# Mutating a minibinder against a DUF126 domain protein

The target was a DUF126 domain-containing protein from Gemmatimonadetes, and the sequence used may cover just one domain of it.

Target sequence: MPCLQGRALIAGEIAAPAAVSRVGFNPFASFCDQFDGGIDTAVCGDPQNAELFGEPLTGRIVLAPFCVGSTSAGPCWERMAELGLAPAGLLLPGDVDPLTAGGLILADVWLDTPIVCVDRLGPELLDRVETGDELRVGRDGVVSW

Starting binder, 90 residues: SVNVEVVSVDEASEEEVEEIIEEVEEILEEVKSGEAEIVVVVVDEDGNAKVYKKEELKGKEVDIAGLISGNVSIVVAVKKANKKIWFFFN

Backbone model:
Amino acid sequence: MPCLQGRALIAGEIAAPAAVSRVGFNPFASFCDQFDGGIDTAVCGDPQNAELFGEPLTGRIVLAPFCVGSTSAGPCWERMAELGLAPAGLLLPGDVDPLTAGGLILADVWLDTPIVCVDRLGPELLDRVETGDELRVGRDGVVSW
Amino acid sequence: SVNVEVVSVDEASEEEVEEIIEEVEEILEEVKSGEAEIVVVVVDEDGNAKVYKKEELKGKEVDIAGLISGNVSIVVAVKKANKKIWFFFN
Repeated sequence: MPCLQGRALIAGEIAAPAAVSRVGFNPFASFCDQFDGGIDTAVCGDPQNAELFGEPLTGRIVLAPFCVGSTSAGPCWERMAELGLAPAGLLLPGDVDPLTAGGLILADVWLDTPIVCVDRLGPELLDRVETGDELRVGRDGVVSW
Repeated sequence: SVNVEVVSVDEASEEEVEEIIEEVEEILEEVKSGEAEIVVVVVDEDGNAKVYKKEELKGKEVDIAGLISGNVSIVVAVKKANKKIWFFFN
């Protein structure tokens, strides 16, 4: 089983199917119209994300090159975690951006349902992992597939 | 349902930044009096985060104005009743 070591920004142990975006992941656009809850599964609503549009996101591990969007994108992570609709994790090849980091940390501090985040994984995962593939993340920031 | 208000200061004028700093300082007084809850996240250029919660702020003076003038990004998240306010300084 191949593995990579990253930096555990938000530590946790998870295993779940991947949701792979090879373009920037915009949480505001992706979770659009789902911030009031009343559903069991959030589905990616970002029409600019051809790979993930229509794919379930709740409980999956999002793999993306980086996150994008306005300052509203940061709070989206905390809100979806509050609703029980967030992805299980977020994996990034480079450094997490401050807005995403802030949102994930707020979810971790304010809620009992953290979103696991590992960054600095390098570009290999995006070349090797497809949506639906099982990913495993350890608390030490080791990702295996 | 919780109302979330987002305030971005990325391209704010000096006057706008000063007004927001004053607002954040008023919120810090509310936190000291127990009227609000606050989390301050300071993220440096390398993505390293320092988190200041109610307990850290209670025993320490945190200079928000000094932090904003540095080479860091700051999220100030405030929870008061059923309202959440998010300030992002970059």

The site was mostly helical. One stretch of the target supplied T71, G74, P75 and the acidic E78 and E82. Another, largely nonpolar, ran from P98 to W110 and included the glycines G102 and G103. Target R7, on a strand, and R120, in a loop, also took part. The binder faced this surface with its β-strands.

All structures and outcomes here were predicted by computation, and none was verified by experiment. Each mutant was made from the best design so far, called the template, and compared with it.

## V43I/V75W

Binder V43, on strand 2, rested against target P98, while V75, on strand 4, only grazed target P98, G102 and L106. With both enlarged, the mutant was predicted to bind more tightly and became the template.

I43 reached target A101 as well as P98. W75 packed against target T71, P75, L99 and G102 and hydrogen-bonded to the backbone of P98. A helical glycine leaves room that a large ring can fill, so better filling probably helped, although this mutant did not separate the two contributions.

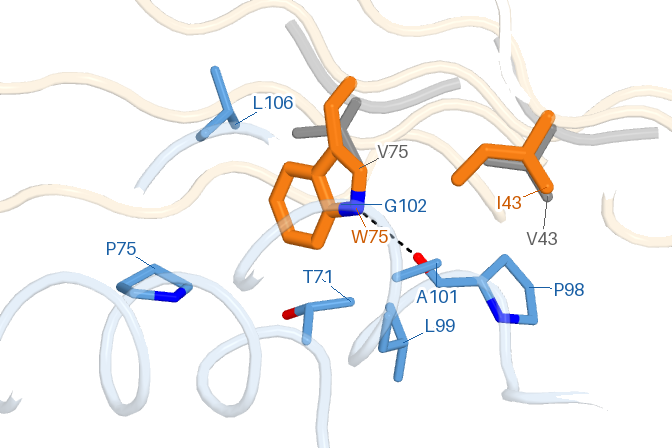
V75W and V43I, with old side chains in gray, new ones in orange and target residues, including T71, P98, A101 and G102, in blue. Here and below, any dashes link polar atoms that lie close in one sampled model; a bond that most other predictions lack is treated as absent in the text.

## S73L/K79W

On binder strand 4, S73 lay against target P98 and K79 against target W110. Predicted binding was much weaker with leucine and tryptophan there, and neither was kept.

The new side chains found no new partners, while binder V6, V41 and I43 lost their contacts with target T71, L106 and A101, respectively. Extra bulk at either position may have unseated the sheet.

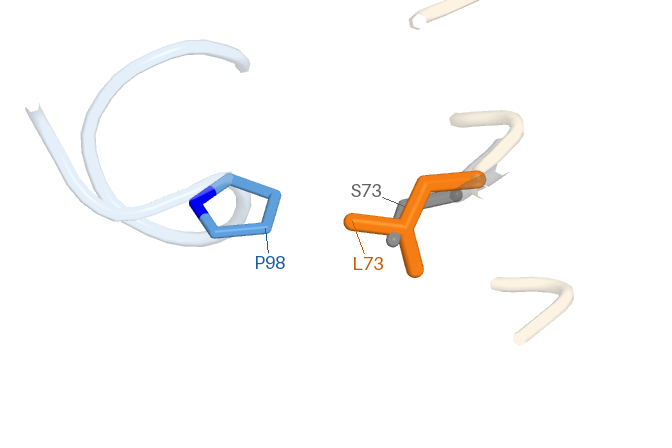
S73L beside target P98.

## K84R

Binder K84, on strand 5, formed salt bridges with target E78 and E82 and leaned on W110. Arginine was predicted to be neutral, so the template kept lysine.

R84 retained only the bridge to E82, and binder W86 lost touch with target W110. The lost contacts apparently added little net benefit.

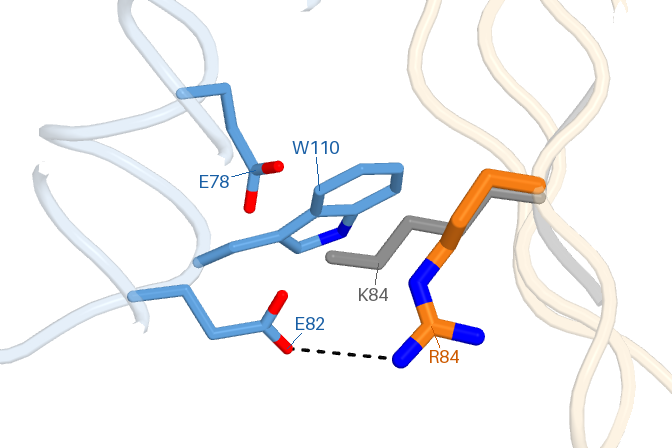
K84R with target E78, E82 and W110.

## A49G

Binder A49, on strand 3, made only glancing contact with target I105. Removing its methyl group was predicted to be harmless, but brought no gain and was not adopted.

G49 remained at the fringe of I105, and binder V51 picked up target V109. The methyl group seemed to contribute little to the interface.

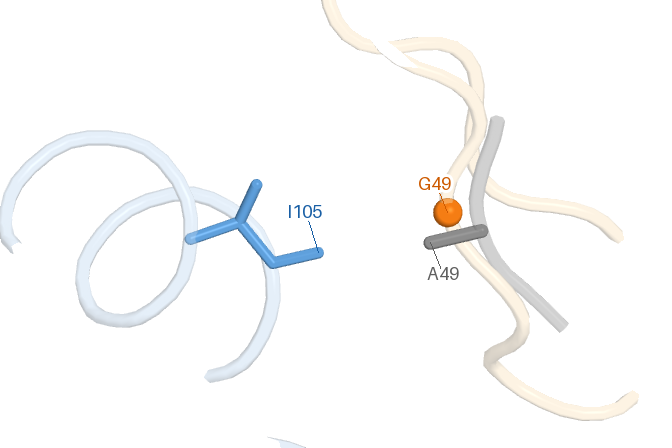
A49G near target I105.

## E37L

Binder E37, on strand 2, just brushed target W110. The leucine mutant was predicted to bind more weakly and was set aside.

L37 had no lasting contact with the target, and binder K84 and W86 both came away from W110. Glutamate may have helped to arrange the side chains around that ring despite its own slight contact.

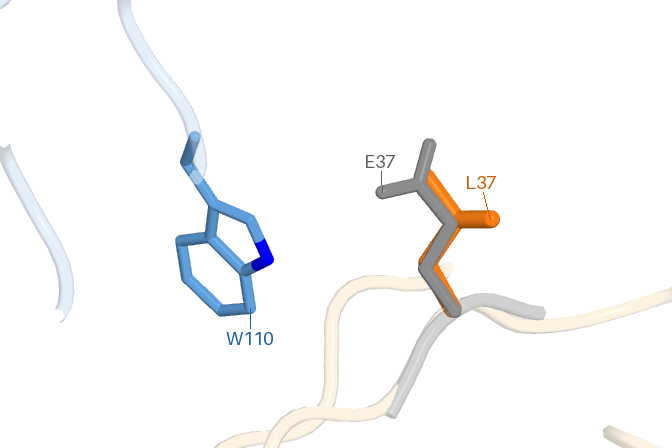
E37L near target W110.

## S8T/G47W

Binder S8, on strand 1, touched target T71, and G47, on strand 3, lay just within reach of target R7 and L9. Together the mutations were predicted to be strongly deleterious, and the template stayed as it was.

T8 hydrogen-bonded to T71, while W47 made a backbone hydrogen bond to R7 and covered target D95, D97 and P98. However, binder V41 lost target L106, I43 lost A101, and D46 lost its backbone bond to R7. The new contacts may have come at the expense of more valuable central packing.

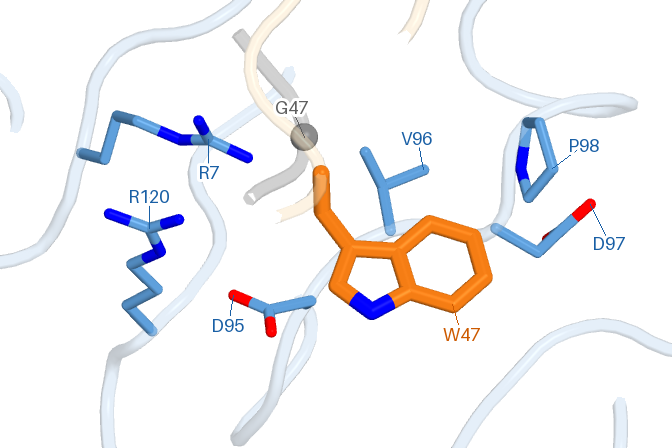
G47W among target R7, D95, D97 and P98.

## E37Q/K84T

Binder E37, at the margin of target W110, became glutamine, and K84, which touched that ring and paired with target E78 and E82, became threonine. Predicted binding was weaker, and both mutations were dropped.

Q37 still skimmed W110. T84 packed against it but formed no salt bridges, and binder W86 lost the ring. Either mutation could have been responsible, though the result with E37L suggested a cost to removing that glutamate.

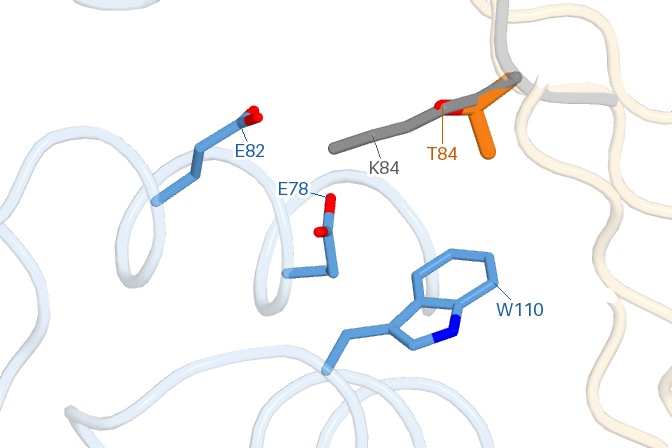
K84T with target E78, E82 and W110.

## W75V/F88R

Binder W75, which spanned target T71, P75, L99 and G102, was returned to valine. F88, on strand 5 against target T71 and L99, became arginine. This mutant was predicted to bind far more weakly and was discarded.

V75 scarcely reached target L99 and L106 and could not bond to the P98 backbone, while R88 kept only L99. Lost aromatic packing and a charge beside a nonpolar patch were both plausible causes.

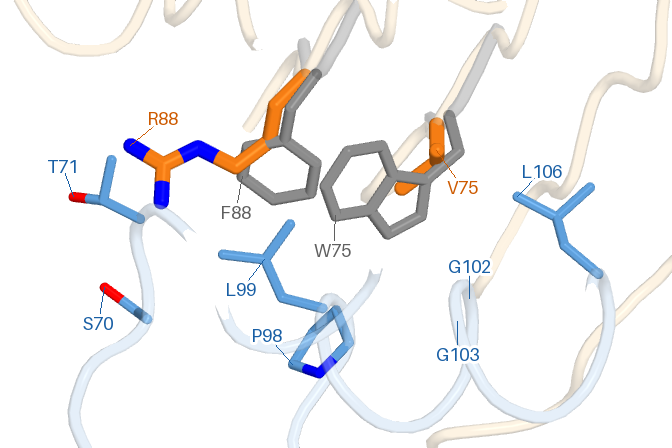
W75V and F88R with target T71, P98, L99 and L106.

## K84D

Aspartate reversed the charge of binder K84, the partner of target E78, E82 and W110. The mutation was predicted to be beneficial and was carried forward.

D84 sat near the like-charged E78, ordinarily an unfavorable arrangement, but binder K79 now formed a salt bridge with that glutamate. Removing a competing lysine may have freed K79 to make a better-placed pair. A mutation can thus act through its neighbors as well as through its own contacts.

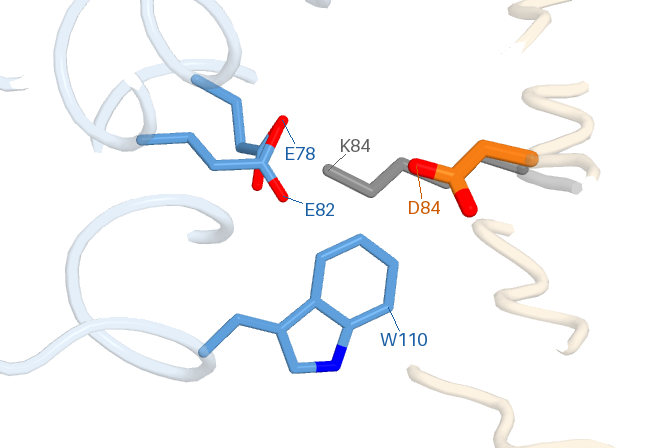
K84D with target E78, E82 and W110.

## K79F/W86L

Binder K79 paired with target E78 and lay against W110. W86, on strand 5, covered target G74, P75, E78, G103, L106 and W110. Replacing both was predicted to be very harmful, and the template was retained.

The mutant could not be placed reliably on the target, so no new contacts could explain the result. Giving up a salt bridge and a broad ring together was presumably too costly.

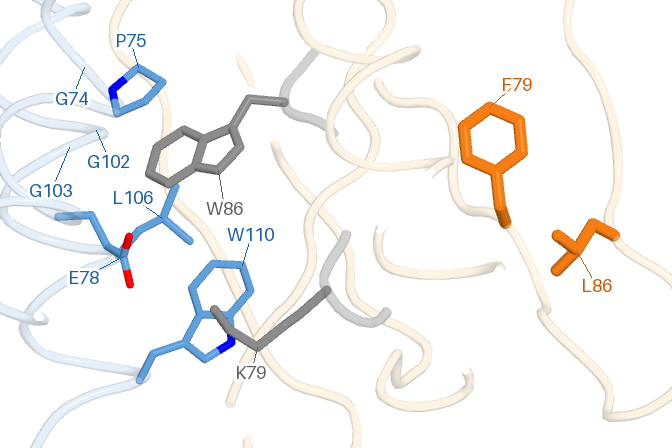
W86L and K79F laid onto the template's pose, with target G74, P75, E78, L106 and W110.

## W75V/W86K

Both binder tryptophans were exchanged. W75 had touched target T71, G74, P75, L99, G102 and L106 and bonded to the P98 backbone, while W86 had covered the adjoining patch around target G103. Predicted binding fell sharply, and the mutant was not kept.

V75 held only G102 and L106. K86 touched L106 and formed a salt bridge with target E78, which binder K79 lost. Binder F88 spread onto target G74, P75 and G103, but apparently could not substitute for the missing rings.

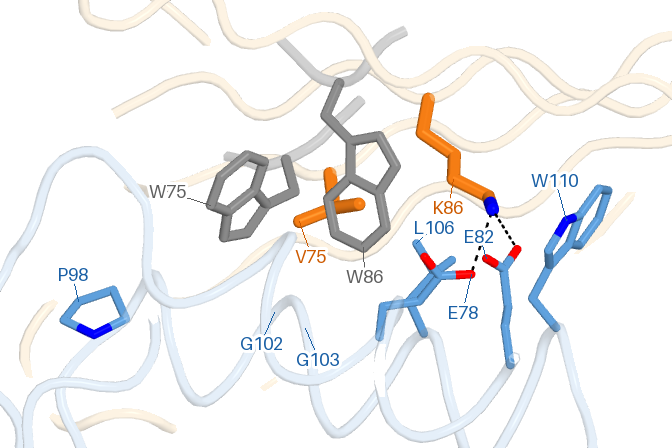
W75V and W86K with target E78, G102, G103 and L106.

## A77Q

Binder A77, on strand 4, sat against target L106 and W110. With glutamine in its place, predicted binding was stronger, and this became the template.

Q77 preserved that packing and added hydrogen bonds to target E78 and W110, although binder W75 lost target P75. Glutamine probably suited this boundary between nonpolar and polar surface, since its methylene groups can pack while its amide both donates and accepts hydrogen bonds.

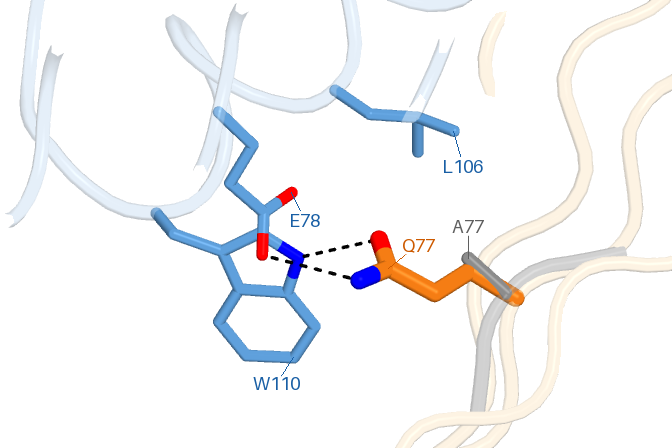
A77Q with target E78, L106 and W110.

## I43S

Binder I43 packed against target P98 and A101. Serine was predicted to weaken binding greatly, so isoleucine stayed.

S43 hardly reached P98, and binder D46 came close to the like-charged target D95. This single mutation suggested that the patch needed a nonpolar side chain long enough to cover it.

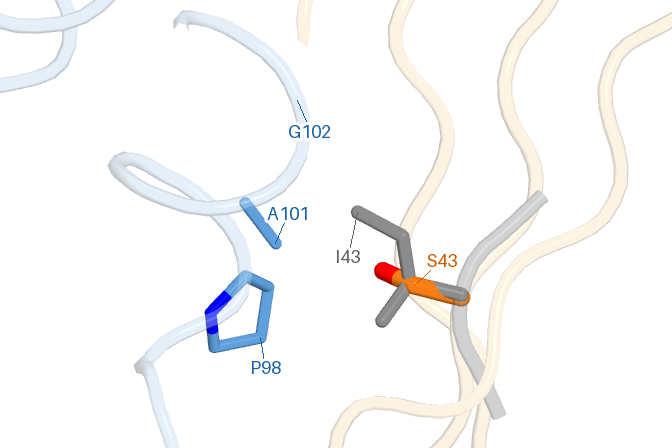
I43S with target P98, A101 and G102.

## W75Y

Binder W75 lay across target T71, G74, L99, G102 and L106 and bonded to the backbone of P98. Tyrosine was predicted to be highly deleterious and was not adopted.

No dependable pose emerged. Possibly the smaller ring, with its hydrogen-bond donor in a different place, could not reproduce the fit of the indole.

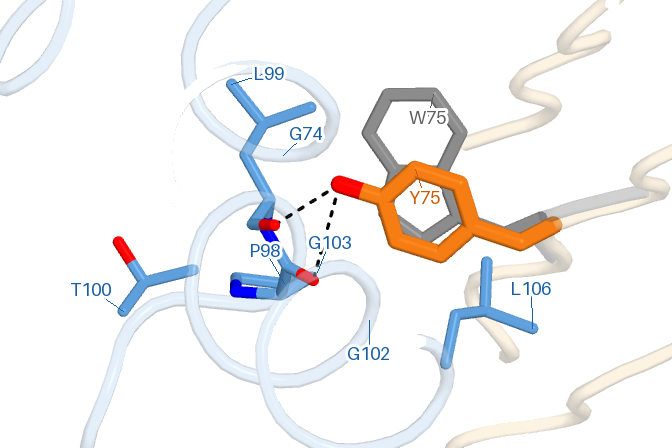
W75Y with target G74, P98, L99, G102 and L106.

## V39I

Binder V39, on strand 2, contacted target L106, V109 and W110. Isoleucine left predicted binding about the same, and the template kept valine.

I39 touched the same residues, while binder K79 lost a salt bridge to target E82. This patch appeared to accept either branched side chain.

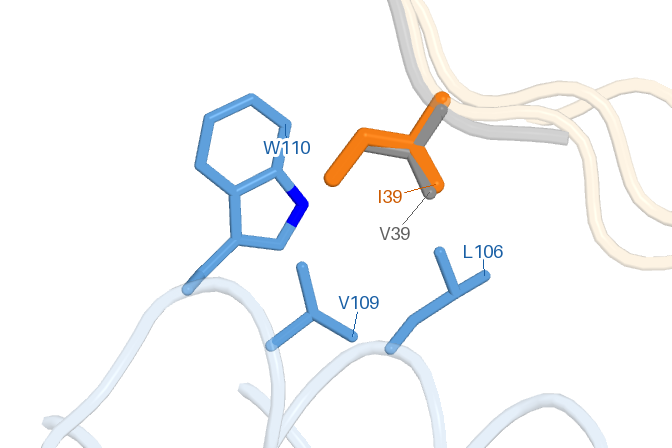
V39I with target L106, V109 and W110.

## W75H

Histidine replaced binder W75, the ring that lay over target G102 and bonded to the P98 backbone. The mutant was predicted to bind much more weakly, so tryptophan remained.

Its placement on the target was too uncertain to interpret. Histidine also has a ring NH, which suggested that a donor was insufficient without the reach and nonpolar area of tryptophan.

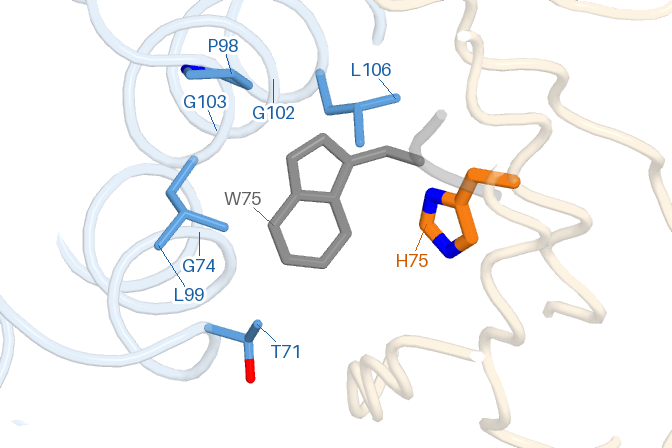
W75H laid onto the template's pose, with target T71, P98, L99 and G102.

## K58L/G70K

Binder K58, in helix 2, and G70, in helix 3, had no persistent contact with the target. The pair of mutations was predicted to be helpful and entered the template.

Neither L58 nor K70 engaged the target, and binder W75 lost target G74, so the contacts did not explain the gain. Replacing a helical glycine might have steadied the binder's fold, but neither mutation was tested alone.

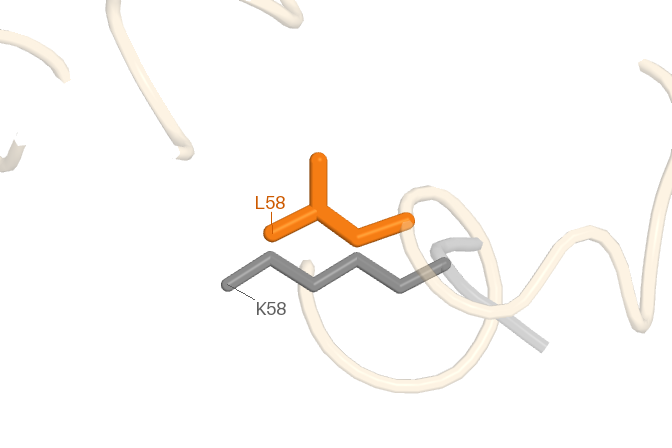
K58L, with no target residue near enough to be drawn.

## V39I/W86Y

Binder V39 rested on target L106, V109 and W110, and W86 on target G74, P75, E78, G103 and L106. Predicted binding was far weaker for the double mutant, which was discarded.

I39 kept its partners. Y86 touched P75 and L106 and hydrogen-bonded to E78, but no longer covered the glycines, and binder V4 and V6 lost target P75. Because V39I alone had been predicted neutral on the previous template, W86Y was the likelier cause.

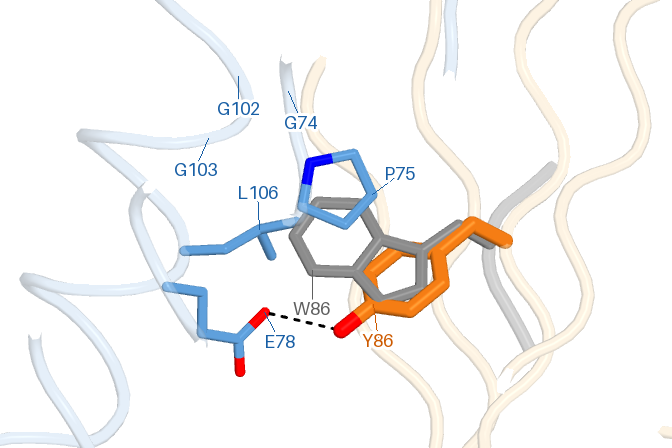
W86Y with target G74, P75, E78, G103 and L106.

## The final design: V43I/K58L/G70K/V75W/A77Q/K84D

The best design was the template left by K58L/G70K. It was predicted to bind far more tightly than the starting binder, and its interface was modelled with confidence.

Final sequence: SVNVEVVSVDEASEEEVEEIIEEVEEILEEVKSGEAEIVVVVIDEDGNAKVYKKEELLGKEVDIAGLISKNVSIWVQVKKANKDIWFFFN

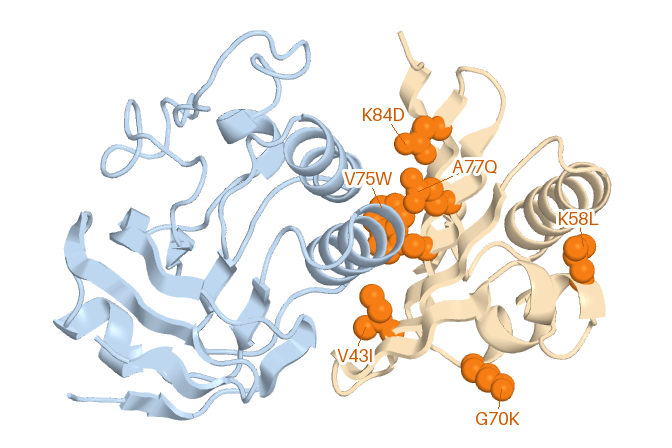
The final complex, with the target in pale blue, the binder in pale orange and side chains that differ from the start as orange spheres.

## What the predictions favored

The predictions favored tryptophans at binder positions 75 and 86, covering the target surface around G74, G102, G103 and L106. W75 also bonded to the backbone of target P98, and neither tyrosine nor histidine could replace it. Every mutant lacking W86 was predicted to bind far more weakly, though each carried a second mutation.

Nonpolar binder residues surrounded these rings: I43 on target P98 and A101, V41 on I105 and L106, valine or isoleucine at 39 on L106, V109 and W110, and F88 on T71, P98 and L99. Near target E78, E82 and W110, the favored binder residues were polar, with glutamine at 77 for hydrogen bonds, lysine at 79 for salt bridges and glutamate at 37. At binder position 84, aspartate was preferred to a further positive charge.

The changes to avoid, on these predictions, were shrinking either tryptophan, putting serine at 43 and replacing E37 with leucine. Added bulk at binder positions 47, 73 and 79 and arginine at 88 also looked unfavorable, although that evidence came only from double mutants.